# An antibody Fv against a bacterial MoaD/ThiS family protein

The starting design is an antibody Fv set against a helix and the neighboring strands and loops of a bacterial MoaD/ThiS family protein. All structures and binding effects here are computed and would need experiments to confirm them. Numbering is sequential along each chain.

Target: MNVKIKLFQDYKQYHDTPEYELELPAGTTAGEIVRQLGIKGPELAYLILILKGKRVYEEYVLQDGDELVFAAPIGGG

Starting design: VH: EVQLVQSGAEVKKPGSSVKVSCKASGYISTIDTIHWVRQAPGQGLEWIGYIDLDNGYTKYAQKFQGRVTLTSDKSTSTAYMELSSLRSEDTAVYYCARFSFGIFGMDVWGQGTTVTVSS VL: DIQMTQSPSSLSASVGDRVTITCRASEHTYGYVSWYQQKPGKVPKLLIYNTKKLAEGVPSRFSGSGSGTDFTLTISSLQPEDVATYYCQHSYYGLHTFGQGTRLEIK

The predicted pose of the binder on its target:
């Protein structure tokens, strides 16, 4: 299946481009993408995963054509 | 502007369950969560878990897994905490609180609900 | 799981004193610490968030600092209305832990 990844703010540091596509096995979760990118440190504390304008959590099973957004709240520290 | 109003005090027998409500008024961001925290008499604050009112996602402190259930009713902006198999050490004031991701803290607290477990 | 241990458990100080309360994590962490004030008979109130930022309406005599394992709350000049129990809370990736609290009294 194919998903699009969009990295905002501090999360841009984890990939060469702020938007890119991945071909993934069926059953891949959003949390597995967080781990593949190697996101750690303080910015993991306030990470918000967004799909279709709504927050999702690491257990969400990705679907073909999903756009998964990595963002932080305004004023994060 | 945001207020959290909790249900009234409860007196329960050991082995029973209690369900506490927390109604939110005012605007709560879709990324914010409602947390539950308890305080036994003369003791400190103890984090129980949280619920996302928008999608029902829950996370629990390990100590409470298996005994606590957090639920919500999005249409009434109400969160619920149910604690089962009550023991005398569950006697406490139970608070709900809004965790704001914008400031990364619990900035709005309910008034607390006293739960007394006695035979 | 991170455990947060506060020191001291209780403290008596005079008006005008500089007061420092510490909170130590059981292991190195990248998490954030918030501090709460609970006056007798009242609900907790957020004082400090993101380890060092003052919440709205909090007097400038309060400050927070720290990283890794050691975090502090400082009151630069203790006032009578600061009589309360103070709690740190560590937050990281959806997990939250309170310290056991520090009771502050006036001599």
């Amino acid at each position: 299946m194919n998903v699009k990844i969009k990295l905002f703010q501090d999360y841009k540091q984890y990939h060469d481009t702020p938007e890119y596509e991945l071909e993934l096995p069926a059953g891949t979760t959003a949390g597995e993408i967080v781990r593949q990118l190697g996101i750690k440190g303080p910015e993991l504390a306030y990470l918000i995963l967004i799909l279709k304008g709504k927050r999702v959590y690491e257990e969400y099973v990705l679907q073909d054509g999903d756009e998964l957004v990595f963002a932080a709240p305004i004023g994060g520290g | 502007e945001v207020q959290l109003v909790q249900s009234g005090a409860e007196v329960k027998k050991p082995g029973s369950s209690v369900k506490v409500s927390c109604k939110a008024s005012g605007y709560i961001s879709t990324i914010d969560t409602i947390h539950w925290v308890r305080q036994a008499p003369g003791q400190g604050l103890e984090w129980i878990g949280y619920i996302d009112l928008d999608n029902g996602y829950t996370k629990y402190a390990q100590k409470f897994q298996g005994r606590v259930t957090l639920t919500s009713d999005k249409s009434t902006s109400t969160a619920y905490m149910e604690l089962s198999s009550l023991r005398s050490e569950d006697t406490a004031v139970y608070y709900c609180a809004r965790f704001s991701f914008g400031i990364f803290g619990m900035d709005v607290w309910g008034q607390g609900t006293t739960v007394t477990v006695s035979s | 799981d991170i455990q947060m241990t506060q020191s001291p458990s209780s403290l008596s100080a005079s008006v005008g004193d500089r007061v420092t309360i510490t909170c130590r994590a059981s292991e190195h962490t990248y998490g954030y610490v918030s501090w709460y004030q609970q006056k007798p008979g009242k609900v907790p109130k957020l004082l400090i968030y993101n380890t060092k930022k003052l919440a709205e309406g909090v007097p400038s005599r309060f400050s927070g600092s720290g990283s890794g394992t050691d975090f502090t709350l400082t009151i630069s000049s203790l006032q009578p209305e600061d009589v309360a129990t103070y709690y740190c809370q560590h937050s990281y990736y959806g997990l939250h832990t309170f310290g056991q609290g520090t009771r502050l009294e006036i001599k």

Light Y30, Y32 and Y92 and heavy F104 cover the target's G41–Y46 stretch, while light Y93 spans target L44 and E58. Heavy I31 and F101 rest on target I48, and CDR-H2 meets the target between K54 and E59. Each round is compared with the baseline, the best design so far.

## The flanks of the interface

Round 1, heavy Y57N/light Y30D, is predicted to weaken binding sharply. No reliable pose emerges. The heavy tyrosine lay against target Y57 and E59, and the light one against G41 and P42. Small polar side chains probably cover these surfaces poorly.

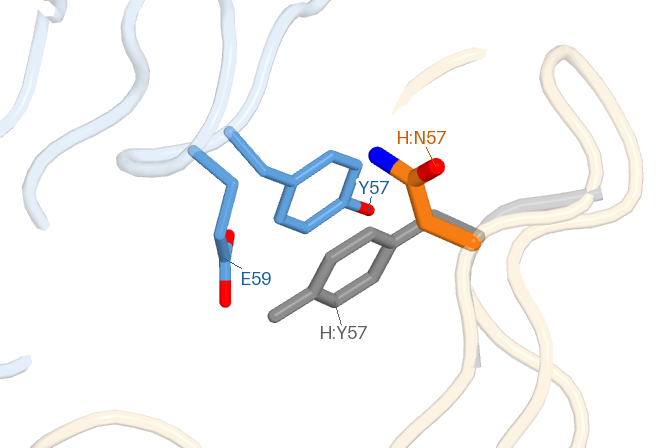
Heavy Y57N overlaid on the baseline pose near target Y57 and E59, with the old side chain gray, the new one orange and the target blue. Here and below, any dashes link polar atoms that lie close in one sampled model; the text goes by what most predictions agree on, which may be fewer bonds.

In round 2, heavy G102V/light Y93R ranks far lower, also without a dependable pose. Valine adds bulk where glycine skimmed target P73–G75. Arginine could complement target E58 but may replace the ring on L44 badly. Either could be responsible.

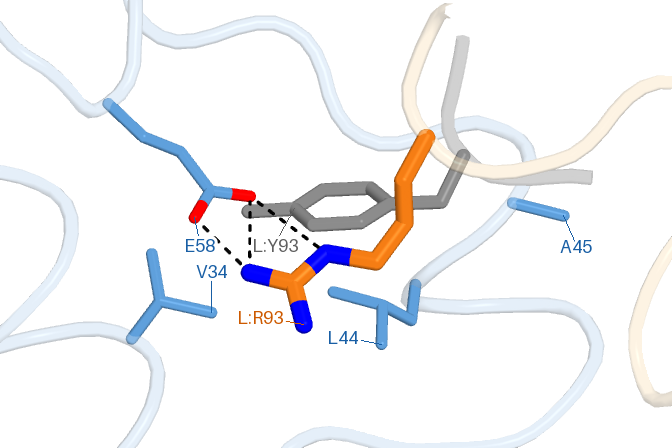
Light Y93R beside target L44, A45 and E58.

## The light chain and the target's helix

Round 3, heavy Y57H/light Y32F, gives a better predicted binder and becomes the baseline. Histidine keeps the contact with target Y57 but lets go of E59. Phenylalanine still covers target P42, A45 and Y46, so the hydroxyl seems dispensable. Target Y46 also gains packing from heavy F101 and a hydrogen bond from light N50. The two replacements' contributions cannot be separated.

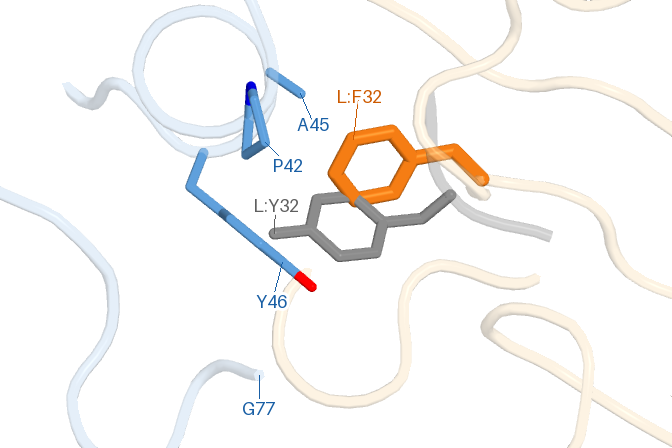
Light Y32F against target P42, A45 and Y46.

Light F32W/Y92N, in round 4, is much less likely to bind, by the model, which cannot place it with confidence. Tryptophan may crowd the helix, while asparagine gives up the ring that covered target G41, L44 and A45.

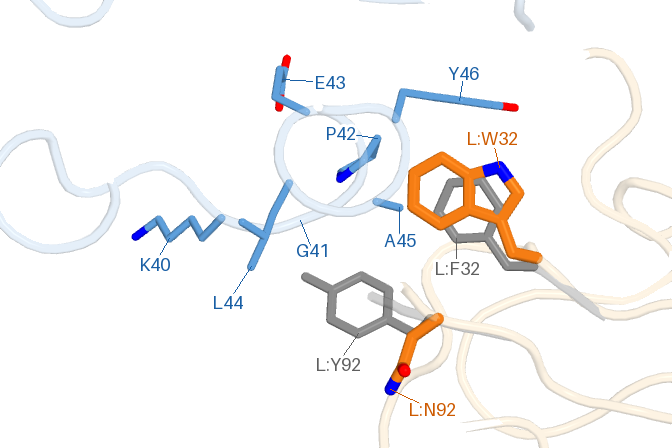
Light F32W/Y92N overlaid on the baseline pose along target K40–Y46.

The predicted effect of round 5, light N50D/Y92F, is strongly negative. Phenylalanine still touches target L44 and A45 but loses G41, including the backbone hydrogen bond. Light D50 and heavy F101 both lose hold of target Y46. The hydroxyl of light Y92 may be an anchor, though the new charge could also hurt.

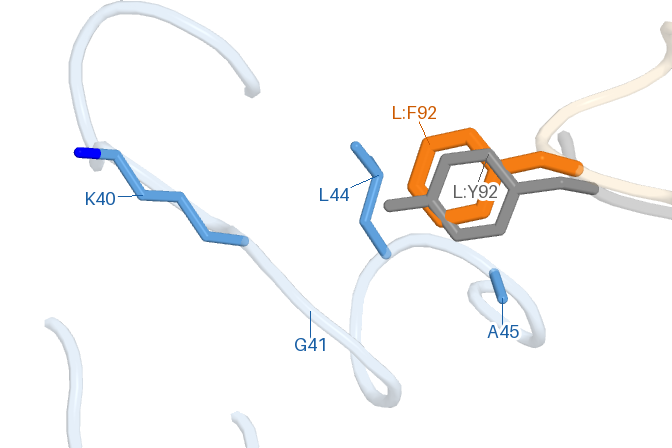
Light Y92F near target G41, L44 and A45.

Round 6, light Y30W/Y93W, ranks higher, and both replacements are kept. Light W30 stays on target G41 and P42. Light W93 retains L44 and E58, reaches L47 and hydrogen-bonds to E58. Broader rings plausibly bury more nonpolar surface, though neither is tested alone.

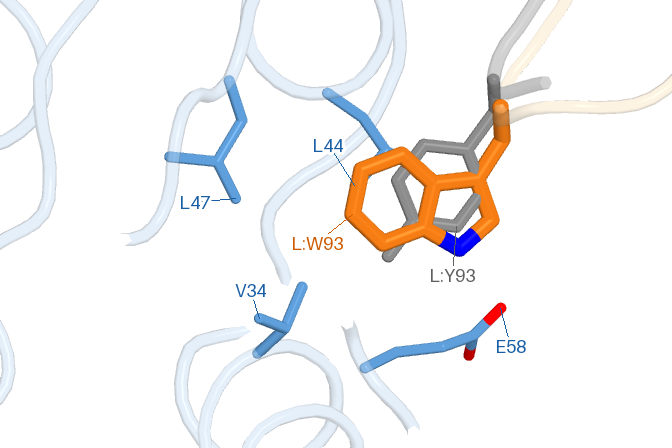
Light Y93W among target L44, L47 and E58.

With heavy I31P/light Y92K, round 7 is a far poorer predicted binder. Its placement is uncertain. Proline constrains a backbone that hydrogen-bonded to target R55, and lysine trades a ring for a charge beside target L44 and A45.

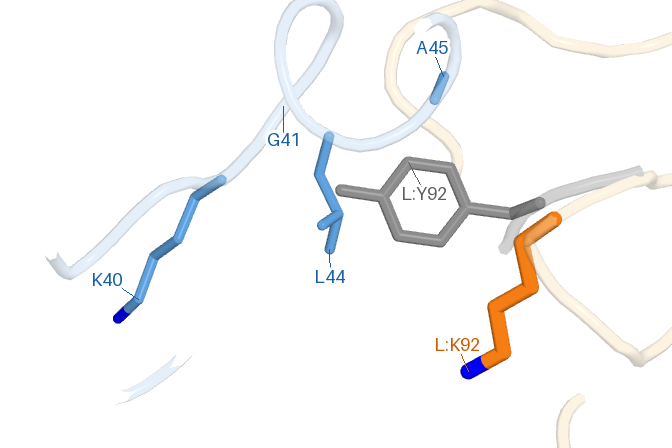
Light Y92K overlaid on the baseline pose near target G41, L44 and A45.

Round 8, heavy I31V/light W93N, ranks much lower. Valine keeps target I48 but loses P73 and the R55 hydrogen bond. Asparagine only grazes target L44 and E58, apparently too small to fill the site. A salt bridge from heavy K59 to target E58 also disappears.

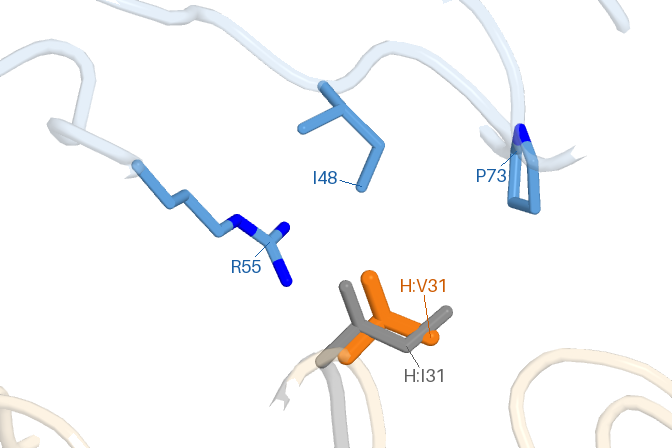
Heavy I31V beside target I48, R55 and P73.

## The heavy chain around target I48 and Y57

Heavy I31V/Y50F leaves predicted binding about unchanged in round 9, and the baseline stays. Valine again misses target P73 but now keeps the R55 hydrogen bond. Phenylalanine settles against target Y57, which the tyrosine hardly reached.

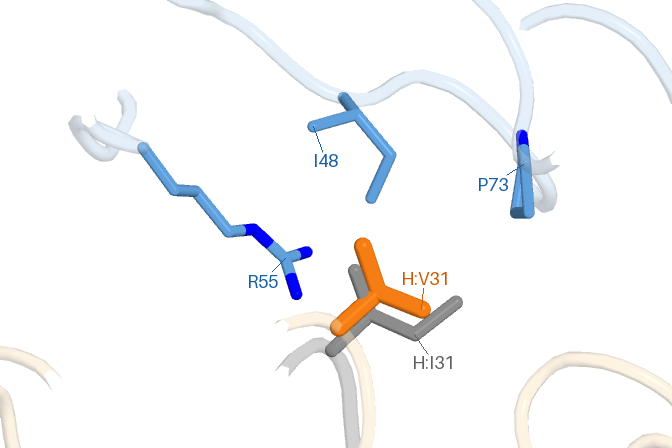
Heavy I31V with target I48, R55 and P73.

Round 10, heavy Y50F/S100K, is predicted to strengthen binding and becomes the baseline. Heavy F50 again packs against target Y57, but neither residue at heavy 100 holds a lasting target contact. The hydrogen bonds from light N50 to target Y46 and light W93 to target E58 vanish. Round 9 hints that lysine contributes, but the contacts do not show how.

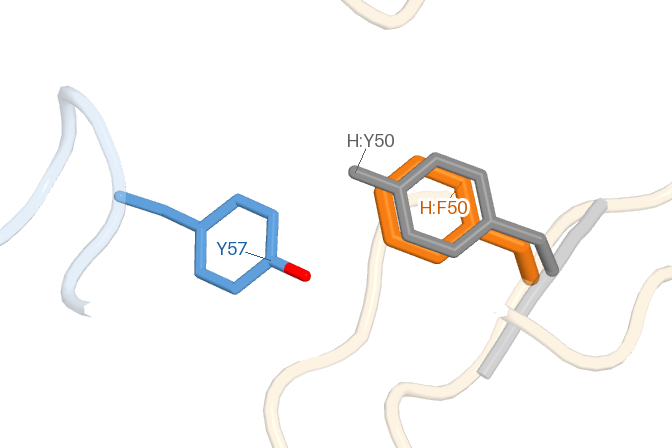
Heavy Y50F against target Y57.

In round 11, heavy I31V/H57F ranks about level and is not adopted. Valine behaves as in round 9. Phenylalanine touches both target Y57 and E59, and light W93 regains its E58 hydrogen bond. Heavy 57 seems to accept different rings.

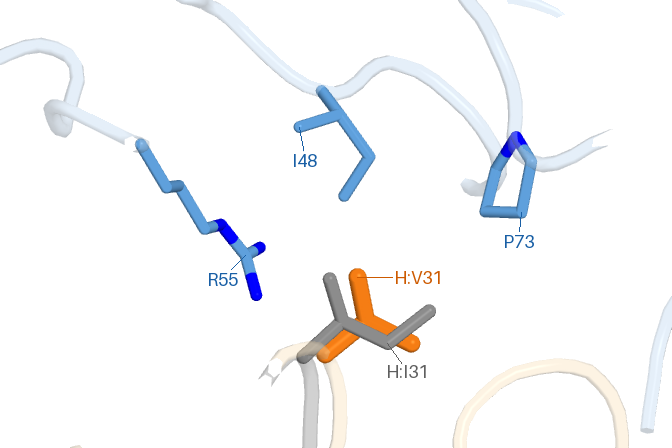
Heavy I31V near target I48, R55 and P73.

## Contacts across both chains

Round 12, heavy N55G/light F32T, has a large negative predicted effect. Glycine drops the hydrogen bond to the target's R55 backbone, and threonine no longer holds the helix. Light Y92 also loses target G41. New contacts, including heavy H57 with target E59, apparently cannot compensate.

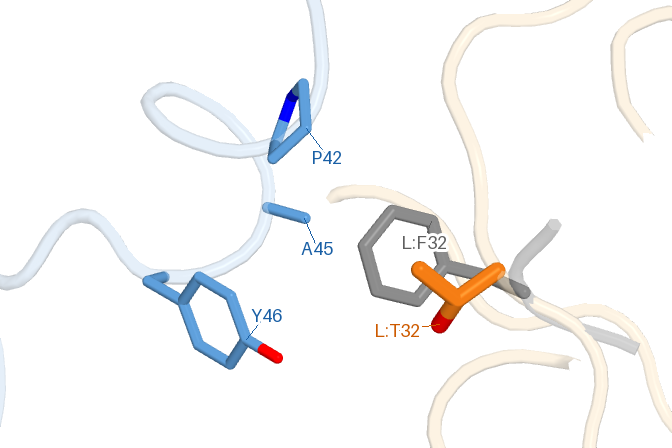
Light F32T facing target P42, A45 and Y46.

Heavy I31V/light K53N, in round 13, is about as likely to bind as the baseline, by the model, and is set aside. Light 53 has no stable target contact either way, and valine keeps target I48 and R55. Its repeated tolerance points to light W93N as the likelier problem in round 8.

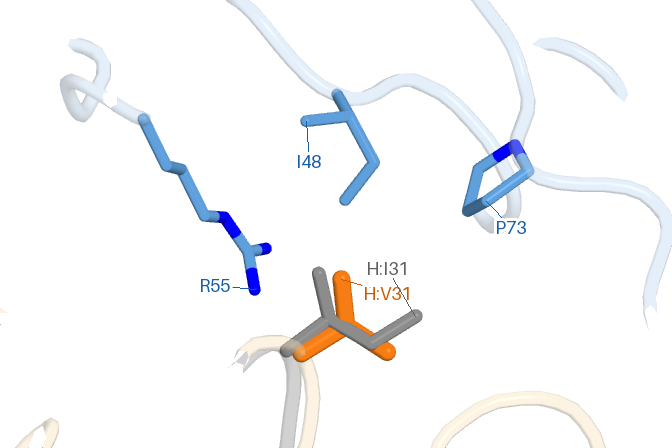
Heavy I31V alongside target I48, R55 and P73.

Round 14, light W30Q/W93N, is predicted to weaken binding greatly. No convincing pose is found. Amides replace the rings covering target G41, P42, L44 and L47, probably sacrificing hydrophobic packing at both positions.

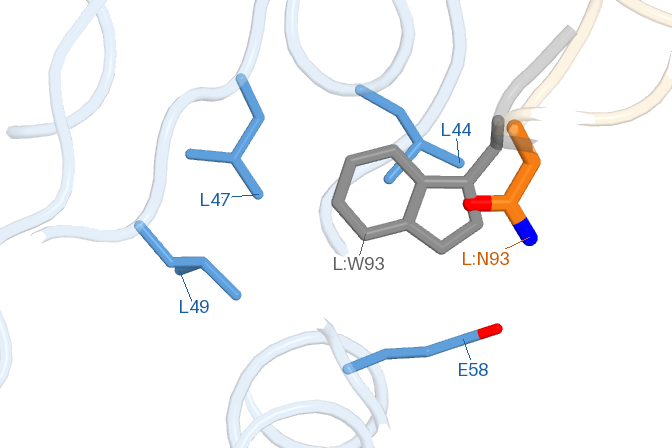
Light W93N near target L44, L47 and E58.

Heavy N55S/G102W makes round 15 a poorer predicted binder. Tryptophan adds packing on target P73, G75 and G76, but serine loses the R55 backbone hydrogen bond and only brushes target Y57. The lost bond may outweigh the added surface, or the loop may need its glycine.

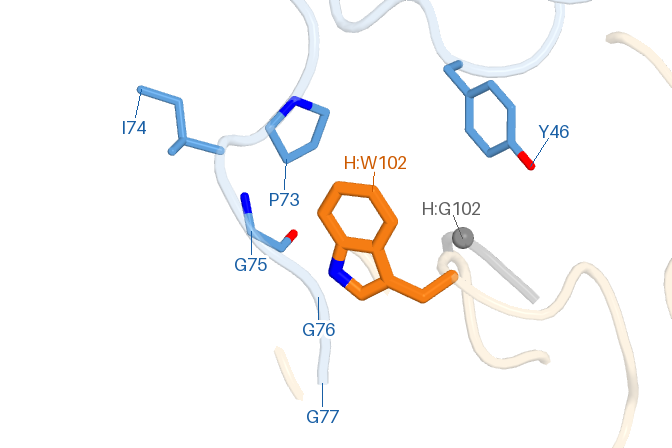
Heavy G102W beside target P73, G75 and G76.

Round 16, heavy I31V/light Y92K, ranks far lower, with no trustworthy pose. Since valine is tolerated in other pairings, lysine is the likely cause, removing both the ring on target L44 and A45 and the hydroxyl available to G41.

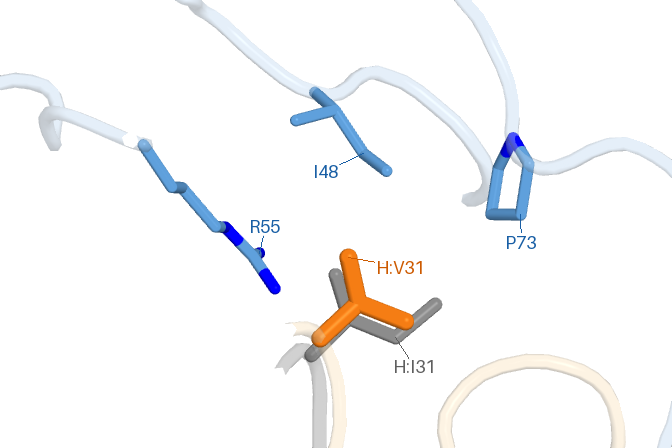
Heavy I31V shown with target I48, R55 and P73.

## What the target wants

The best design comes from round 10 and carries heavy Y50F/Y57H/S100K and light Y30W/Y32F/Y93W. It ranks far higher than the start, with a confidently predicted interface.

Best design: VH: EVQLVQSGAEVKKPGSSVKVSCKASGYISTIDTIHWVRQAPGQGLEWIGFIDLDNGHTKYAQKFQGRVTLTSDKSTSTAYMELSSLRSEDTAVYYCARFKFGIFGMDVWGQGTTVTVSS VL: DIQMTQSPSSLSASVGDRVTITCRASEHTWGFVSWYQQKPGKVPKLLIYNTKKLAEGVPSRFSGSGSGTDFTLTISSLQPEDVATYYCQHSYWGLHTFGQGTRLEIK

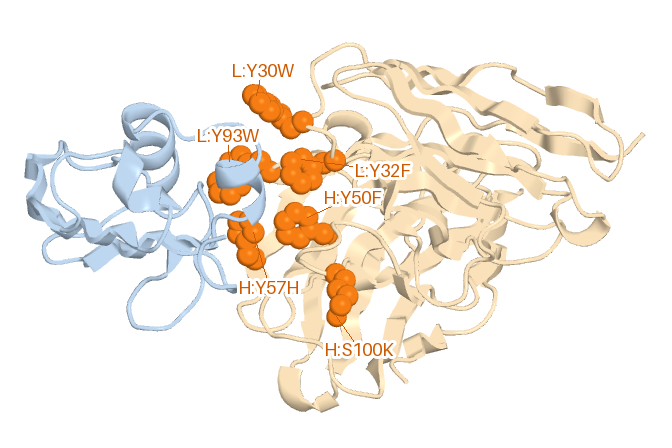
The final complex, with the target pale blue, the binder pale orange and side chains that differ from the start as orange spheres.

The predictions favor aromatic cover over target G41–L47: tryptophan at light 30 and 93, phenylalanine at light 32, and tyrosine at light 92, which also bonds to the G41 backbone. Heavy F101 and F104, never varied, complete the packing around target A45, Y46, I48 and P73.

On the other side, they favor rings at heavy 50 and 57 against target Y57, isoleucine or valine at heavy 31 against I48, and asparagine at heavy 55 for the R55 backbone. Heavy D52 and K59, also unvaried, supply polar partners for target Y57 and E58. Heavy K100 is part of the best combination, with an unexplained role.

The predictions argue against trading interface rings for small polar or charged side chains, and especially against replacing light Y92. Shortening heavy N55 or enlarging heavy G102 also appears only in lower-ranked designs, though paired replacements leave the individual costs uncertain.